The target was the nucleoprotein/polynucleotide-associated enzyme from Oceanospirillales.

Target sequence: MSLRDQLLKAGVANKKQHQQARTQKKQQKKQGVDDQAANRKRLDEERRQQVERDKELNRKREAERAEKEKQAQIRQIIETNRIARKDGETAYNFVDNKKIKKWYLDEKQSNELVNGRLAIARLGDDDYALISGKVAETLAARLADEADKYLLVNNKGKQDDVDEDDPYADYQIPDDLMW

Starting minibinder sequence: SEREMREIFRNRMKQLIKRALNILRNFRKESPAEIRQKVQELIQDGLKAIGDAYGEEEAAEDLSEALALLQRGRIRKAVQLAAGVYLERLKAAQ

Co-folded model of the target and the binder:
């Protein structure tokens, strides 16, 4: 047997083992790279979702803070512009949260509430302030749709509803009012 | 006596209903400010009349919505609701 045949036999066996080892290393390396890429995509997606949640939470906190600051500014305007009530014999009734409240005012302040030169603002439960119609107008402009929460009586800034579409526009009182 | 008190209350309801009818008849002939004053007085006099007869909580239950309508500028609806309250109280006092 020639030395050439022995080297070839050893070469062939060695070559076969080397190819199998190379193939296994490539397969394991490819699986490891694919698993790392899949994990990285999952972690990147989770990070993106967490960033979006953090942004949303920050927006909610900023909106809540801005709302509290707005409420504090409104209360300060009302307190700074509070007019002293002048005691009198004229009852003036107004509504807060379905409950009727009563003030006894002089006739001048009562008439000024009716004509809108004065207004009533709400600071809290049983905490009401008399303010000028001008201050009420400024508050109403800033408050927009929330104005009725803070301005209980504001006759200067309200339109009469006589021209609205009313299915009962015709005068209809029952005939049994006859006595 | 109880009969006299009931008759006094009935007369107060009749007068309030007459005032409400007059406001409605003249609604477009007067300024909004004049009508608002009359409706404010109409409701406040009703609160007192019903309050004197049945207590302030009953009066508030009857008229708080009418007063709230007036505060929101719904003057015609405020008068209509108040008149209905006075009519029902008049009927109940028979």
């Amino acid at each position: 047997m020639s030395l050439r045949d022995q080297l070839l036999k050893a070469g062939v066996a060695n070559k076969k083992q080397h190819q199998q080892a190379r193939t296994q290393k490539k397969q394991q390396k490819k699986q490891g790279v694919d698993d790392q890429a899949a994990n990285r995509k999952r972690l990147d997606e989770e990070r993106r979702q967490q960033v979006e949640r953090d942004k949303e939470l920050n927006r909610k906190r900023e909106a809540e803070r801005a709302e509290k600051e707005k409420q504090a500014q409104i209360r300060q305007i009302i307190e700074t512009n509070r007019i002293a009530r002048k005691d009198g014999e004229t009852a003036y009734n107004f509504v807060d949260n379905k409950k009727i409240k009563k003030w006894y005012l002089d006739e001048k302040q009562s008439n000024e509430l009716v004509n809108g030169r004065l207004a009533i603002a709400r600071l809290g439960d049983d905490d009401y302030a008399l303010i000028s119609g001008k201050v009420a107008e400024t508050l109403a402009a800033r408050l927009a749709d929330e104005a009725d929460k803070y301005l209980l009586v504001n006759n200067k800034g309200k339109q009469d509803d006589v021209d609205e579409d009313d299915p009962y526009a015709d005068y209809q009182i029952p005939d049994d009012l006859m006595w | 006596s109880e009969r006299e008190m009931r008759e006094i209350f009935r007369n107060r309801m009749k007068q309030l209903i007459k005032r409400a009818l007059n406001i409605l008849r003249n609604f477009r002939k007067e300024s909004p400010a004049e009508i608002r004053q009359k409706v404010q007085e109409l409701i406040q006099d009703g609160l007192k009349a019903i309050g004197d007869a049945y207590g302030e909580e009953e009066a508030a239950e009857d008229l708080s919505e009418a007063l709230a309508l007036l505060q929101r500028g719904r003057i015609r609806k405020a008068v209509q609701l108040a008149a209905g309250v006075y009519l029902e109280r008049l009927k109940a006092a028979q």

All structures and binding effects described here were predicted by computation, not measured in the laboratory.

The first mutant carried Q40N, in helix 2 of the binder, where Gln40 lay against the target's Tyr92 and hydrogen-bonded to the backbone of Asn93. In this mutant, the predicted hold on the target was stronger, and it became the parent sequence. Asn40 exchanged those contacts for packing against target Val114. Among other shifts, binder Gln44 gained a hydrogen bond to target Asn93, and binder Arg76 a salt bridge to target Asp166. The shorter amide may have let helix 2 settle more comfortably beside the target's strand.

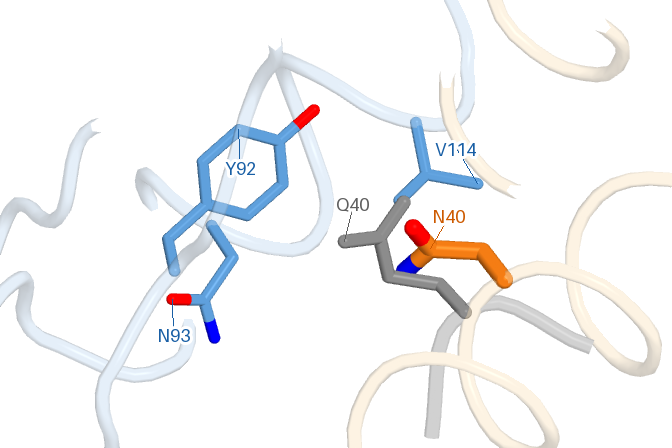
Q40N, with the old side chain in gray, the new one in orange, and target residues Tyr92, Asn93 and Val114 in blue. Throughout, dashed lines are the polar contacts of just the one model drawn; the text counts only contacts that most of the models share.

R25N replaced an arginine in helix 1 that had no consistent contact with the target. In this binder, the mutation sharply reduced predicted binding and was dropped. No reliable bound arrangement emerged, and the contacts did not explain the loss. Asparagine favors helices much less than arginine does, so the binder's own fold may have suffered.

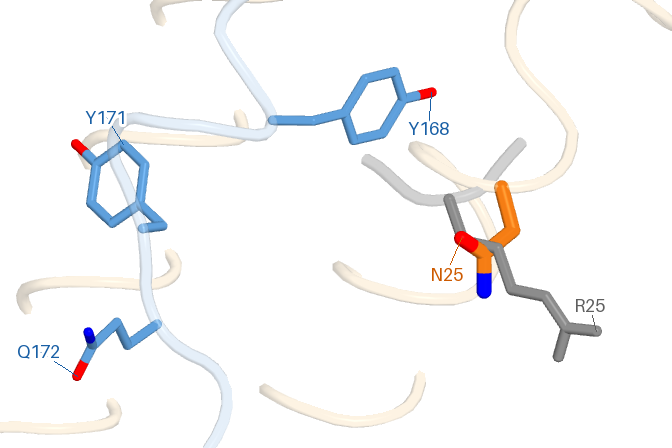
R25N, shown with target residues Tyr168, Tyr171 and Gln172.

The Q71Y mutant was built from the same parent sequence, in which Gln71 of helix 3 touched the target's Phe94, Val95 and Val153 and hydrogen-bonded to the backbones of Val95 and Leu152. It was predicted to be much the weaker binder and was discarded. The mutant could not be placed on the target with confidence. A glutamine amide can donate and accept hydrogen bonds between neighboring stretches of backbone, a geometry that a bulky ring probably could not reproduce.

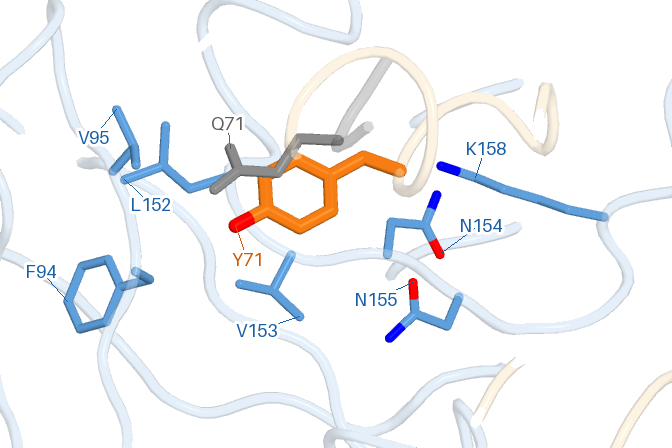
Q71Y, with target residues including Phe94, Val95, Leu152 and Val153.

Q44S shortened a helix 2 glutamine that rested on target Asn93 and hydrogen-bonded to both its backbone and its side chain. In predicted binding, the comparison with the parent sequence was roughly a tie, and Gln44 stayed. Ser44 still formed a hydrogen bond to Asn93, which suggested that a small polar group could do enough of the job.

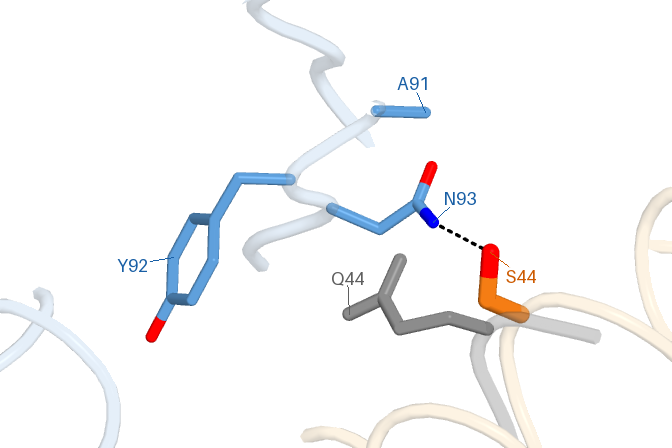
Q44S beside target residues Ala91, Tyr92 and Asn93.

R36P altered a helix 2 arginine that leaned on target Asn155. The change hurt predicted binding and was not kept. Pro36 only grazed target Val114. Although new contacts appeared elsewhere, binder Gln44 lost its bond to the backbone of target Asn93, and binder Ile75 left target Asp160. Proline lacks the backbone NH used in helical hydrogen bonding, so it may have distorted helix 2 and shifted the binder.

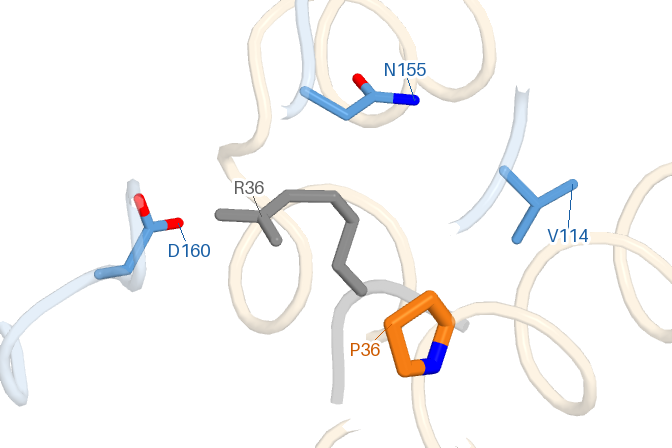
R36P, shown with target residues Val114, Asn155 and Asp160.

Q71D replaced the helix 3 glutamine that linked the backbones of target Val95 and Leu152. In this mutant, the computed hold on the target was far weaker, and the parent sequence stood. No convincing complex was found. Aspartate is shorter than glutamine and normally cannot donate a side-chain hydrogen bond, and its charge would be costly to bury among nonpolar groups. Together with Q71Y, the result implied that the site depended on both the reach and the chemistry of glutamine.

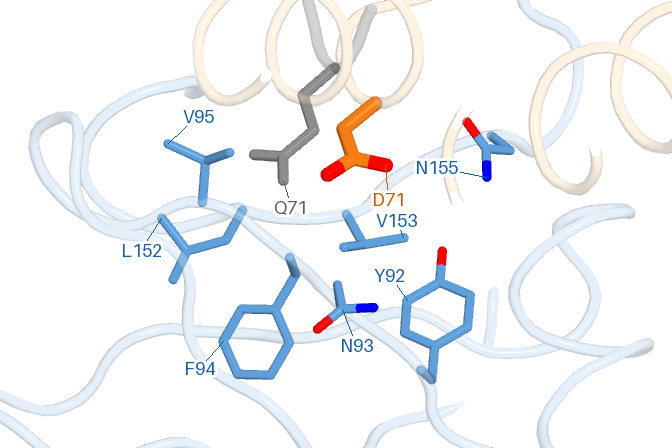
Q71D, with target residues including Phe94, Val95, Leu152 and Val153.

L21Y changed a helix 1 leucine that touched Ile173 in a target loop. The mutation did not appreciably alter predicted binding, and leucine was retained. Tyr21 spread across the target's Tyr171, Gln172 and Ile173. The broader contact brought no evident benefit, perhaps because packing against a potentially mobile loop yields little net energy.

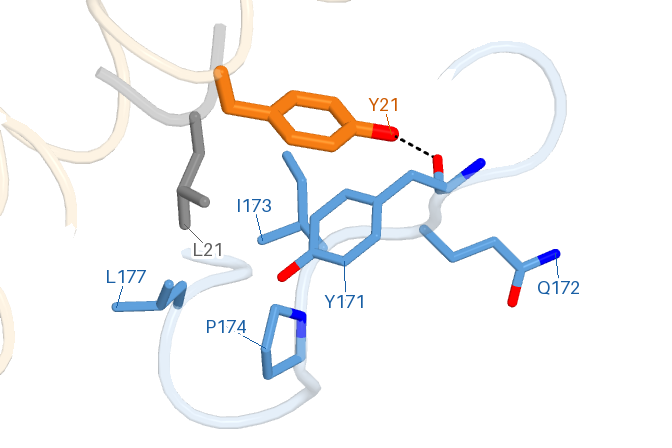
L21Y beside target residues Tyr171, Gln172, Ile173, Pro174 and Leu177.

The A60I mutant was made at a helix 3 alanine that sat against Ile100 in a target strand. It was predicted to be by far the weaker binder and was set aside. Despite its size, Ile60 made only marginal contact with Ile100, and the salt bridge from binder Glu56 to target Lys102 disappeared. The branched side chain probably wedged apart surfaces that had fitted closely around a methyl group.

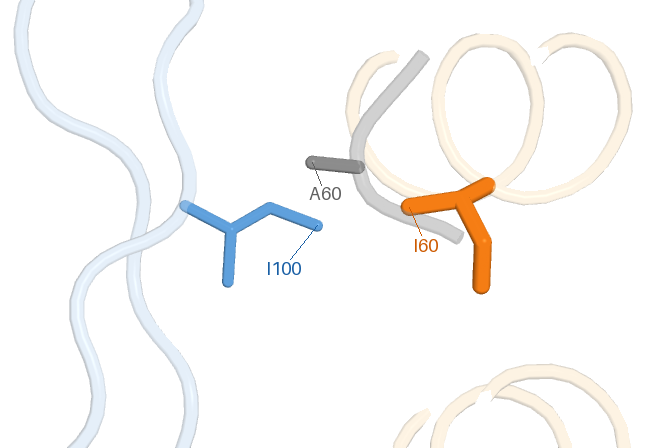
A60I beside target residue Ile100.

The next mutant combined S64L and R72E in helix 3 with Q80R in helix 4. Ser64 had touched target Ile100, whereas Arg72 and Gln80 had no regular partner on the target. Against the parent sequence, the predicted advantage in binding went to the mutant, and all three mutations were carried forward. Leu64 nestled against the target's Val95, Lys98, Lys99 and Ile100, while Glu72 and Arg80 merely brushed target Lys158 and Pro167, respectively. Target Ile100 also gained binder Leu67 as a neighbor and lost Leu47. Leucine's fit to this largely aliphatic surface was a plausible source of the gain, but S64L was not tested alone.

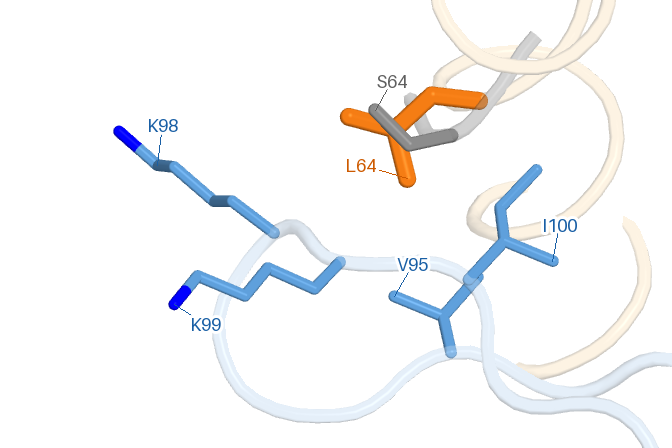
S64L among target residues Val95, Lys98, Lys99 and Ile100.

L63F enlarged a helix 3 leucine that scarcely reached target Ile100. The change was about neutral for predicted binding and was not adopted. Phe63 made equally little contact, while binder Leu67 and Gln71 rearranged some of their packing. Position 63 seemed to lie too far toward the edge of the interface for a ring to add much.

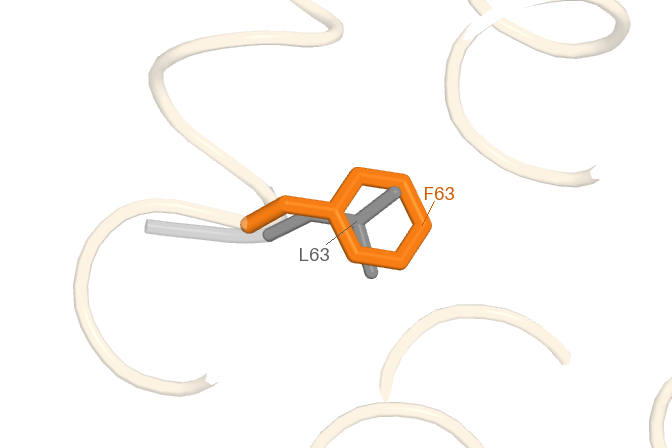
L63F, with no target residue near enough to be drawn.

R10K, Q37R and G84R were introduced together, in helices 1, 2 and 4. Of the old residues, only Gln37 consistently engaged the target, hydrogen-bonding to Asn111 and lying against Val114. In this mutant, the predicted hold was essentially unchanged, and none of the mutations was kept. Lys10 found no lasting partner, Arg37 only skimmed target Val114, and Arg84 met target Tyr168. A loss at position 37 may have offset a gain at 84, or neither may have mattered much.

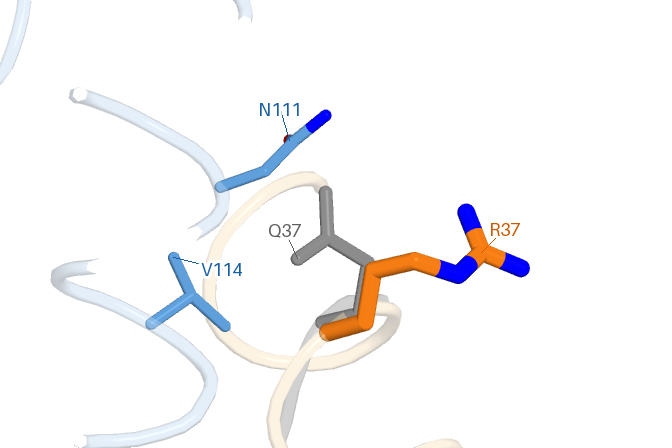
Q37R beside target residues Asn111 and Val114.

R36K substituted lysine for the helix 2 arginine that rested against target Asn155. In this binder, the mutation left modelled binding about the same, so Arg36 remained. Lys36 hydrogen-bonded to the backbone of Asn155, while binder Lys18 lost touch with target Trp179. Unlike proline, lysine preserved a long, positive, helix-compatible side chain, which probably explained why it was tolerated.

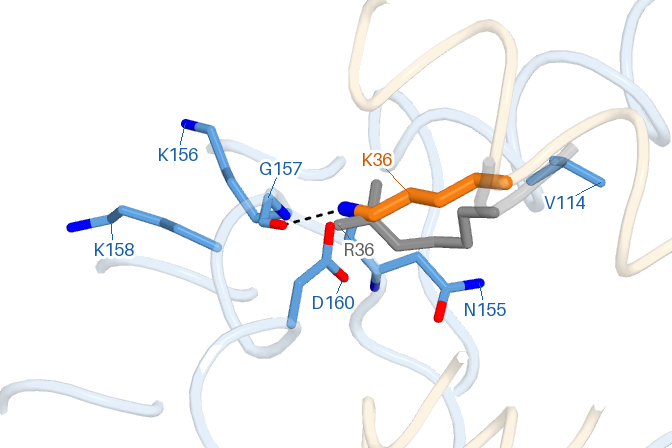
R36K, with target residues including Val114, Asn155 and Asp160.

The E56D mutant shortened the helix 3 glutamate that formed a salt bridge with target Lys102. It was computed to be much the weaker binder and was rejected. Its position on the target could not be established reliably. Because the charge was conserved, the likely causes were aspartate's shorter reach toward Lys102, its poorer fit in a helix, or both.

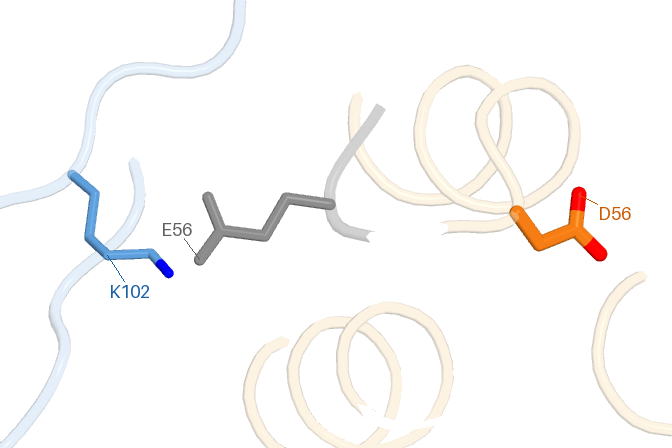
E56D, with the mutant laid onto the pose of the parent sequence, shown with target residue Lys102.

G51E added a side chain in helix 2, where glycine had made no persistent target contact. In predicted binding, the advantage lay with the mutant, which became the parent sequence. Glu51 joined Glu56 in pairing with target Lys102, and binder Leu47 regained its contact with target Ile100. The added salt bridge probably helped, and replacing a flexible glycine may also have steadied the helix.

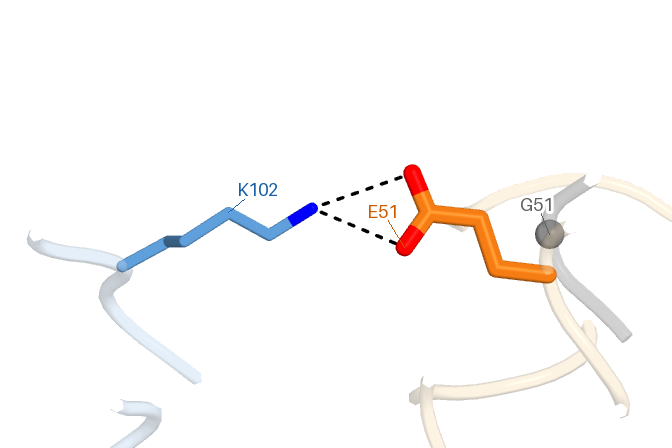
G51E, shown with target residue Lys102.

Another mutant combined Q44V in helix 2 with E56Y and Q71M in helix 3. Gln44 had touched target Tyr92 and hydrogen-bonded to Asn93, Glu56 had paired with target Lys102, and Gln71 had bonded to the backbones of target Val95 and Leu152. Together the changes badly hurt predicted binding, and the parent sequence was retained. Val44 hardly reached target Ala91 and Asn93, and Tyr56 traded the salt bridge for a hydrogen bond to the backbone of target Ile100. Met71 still lay against the target's Phe94, Val95 and Leu152, and its backbone bonded to target Lys158, but glutamine's hydrogen bonds were gone. The binder's Arg36, Ala60 and Ala68 also lost contacts. Removing several polar anchors at once probably caused the decline, although no single mutation could be blamed.

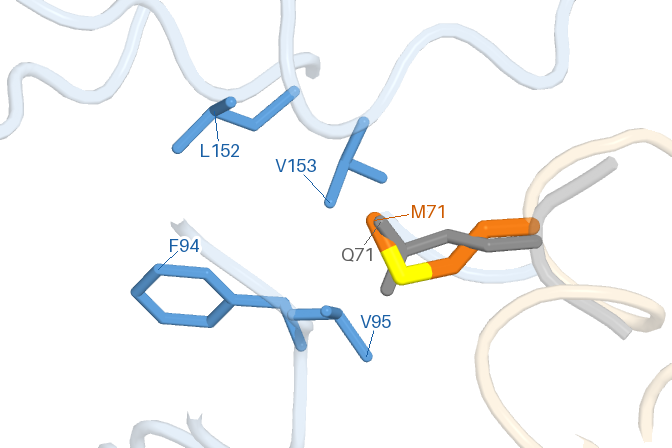
Q71M among target residues Phe94, Val95, Leu152 and Val153.

R76K changed a helix 4 arginine that, in this parent sequence, lay against target Asp163 and formed a salt bridge with it. In the mutant, the expected hold on the target was about the same, and Arg76 was kept. Lys76 made no sustained contact, while binder Arg80 came to rest on target Tyr168. The salt bridge may have been worth little on an exposed loop, or the new packing may have compensated.

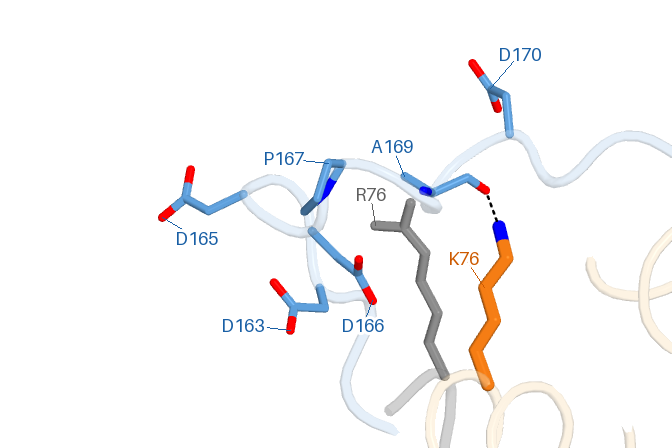
R76K, with target residues including Asp163, Asp165, Asp166 and Asp170.

R80Q restored the starting residue at a helix 4 position where arginine lightly touched target Asp163 and Asp166. The mutation did not noticeably alter predicted binding, and the parent sequence stood. Gln80 just reached Asp166, and binder Leu87 gained contact with target Leu177. Arg80 thus appeared dispensable, which pointed to S64L, R72E or both as the source of the earlier joint gain.

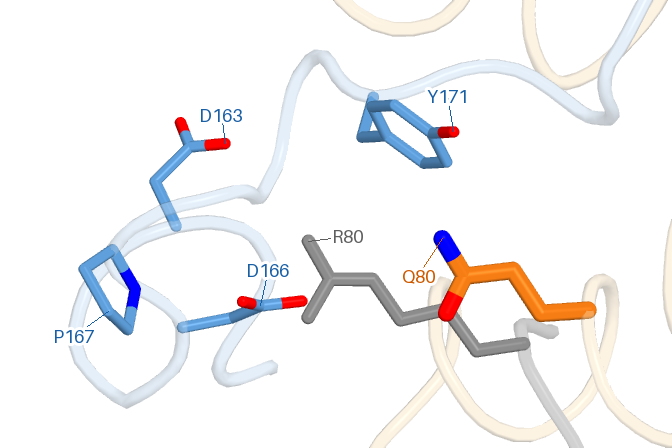
R80Q, shown with target residues Asp163, Asp166, Pro167 and Tyr171.

The best design of the series carried Q40N, G51E, S64L, R72E and Q80R. It ranked far above the starting sequence in predicted binding, and its interface was modelled with confidence.

Final sequence: SEREMREIFRNRMKQLIKRALNILRNFRKESPAEIRQKVNELIQDGLKAIEDAYGEEEAAEDLLEALALLQEGRIRKAVRLAAGVYLERLKAAQ

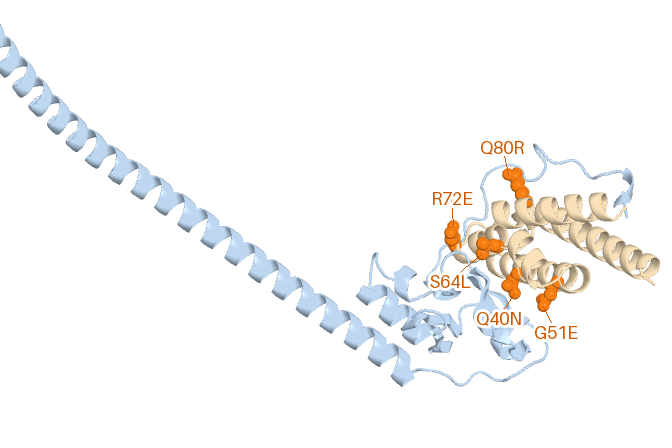
The whole final complex, with the target in pale blue, the binder in pale orange, and side chains that differ from the start as orange spheres.

Overall, the predictions favored a binder whose helices 2 and 3 fitted closely against the target strands bearing Asn93, Val95, Ile100 and Lys102. On the binder, this meant glutamine at 71 to bond to the target backbone, a small residue at 60, and glutamates at 51 and 56 to reach target Lys102. Asparagine was preferred to glutamine at 40. In the best design, leucines at 47, 64 and 67 covered the patch around target Ile100, while position 44 supplied a hydrogen bond that either glutamine or serine could make. Position 36 accepted either arginine or lysine.

The predictions disfavored tyrosine or aspartate at 71, isoleucine at 60, a shorter acid at 56, and the joint removal of the polar anchors at 44, 56 and 71. They also disfavored poor helix formers at 25 and 36, even though position 25 had no regular contact with the target. Aromatic rings at 21 and 63, and the exchanges tried at 76 and 80 near the target's acidic loop, made little predicted difference.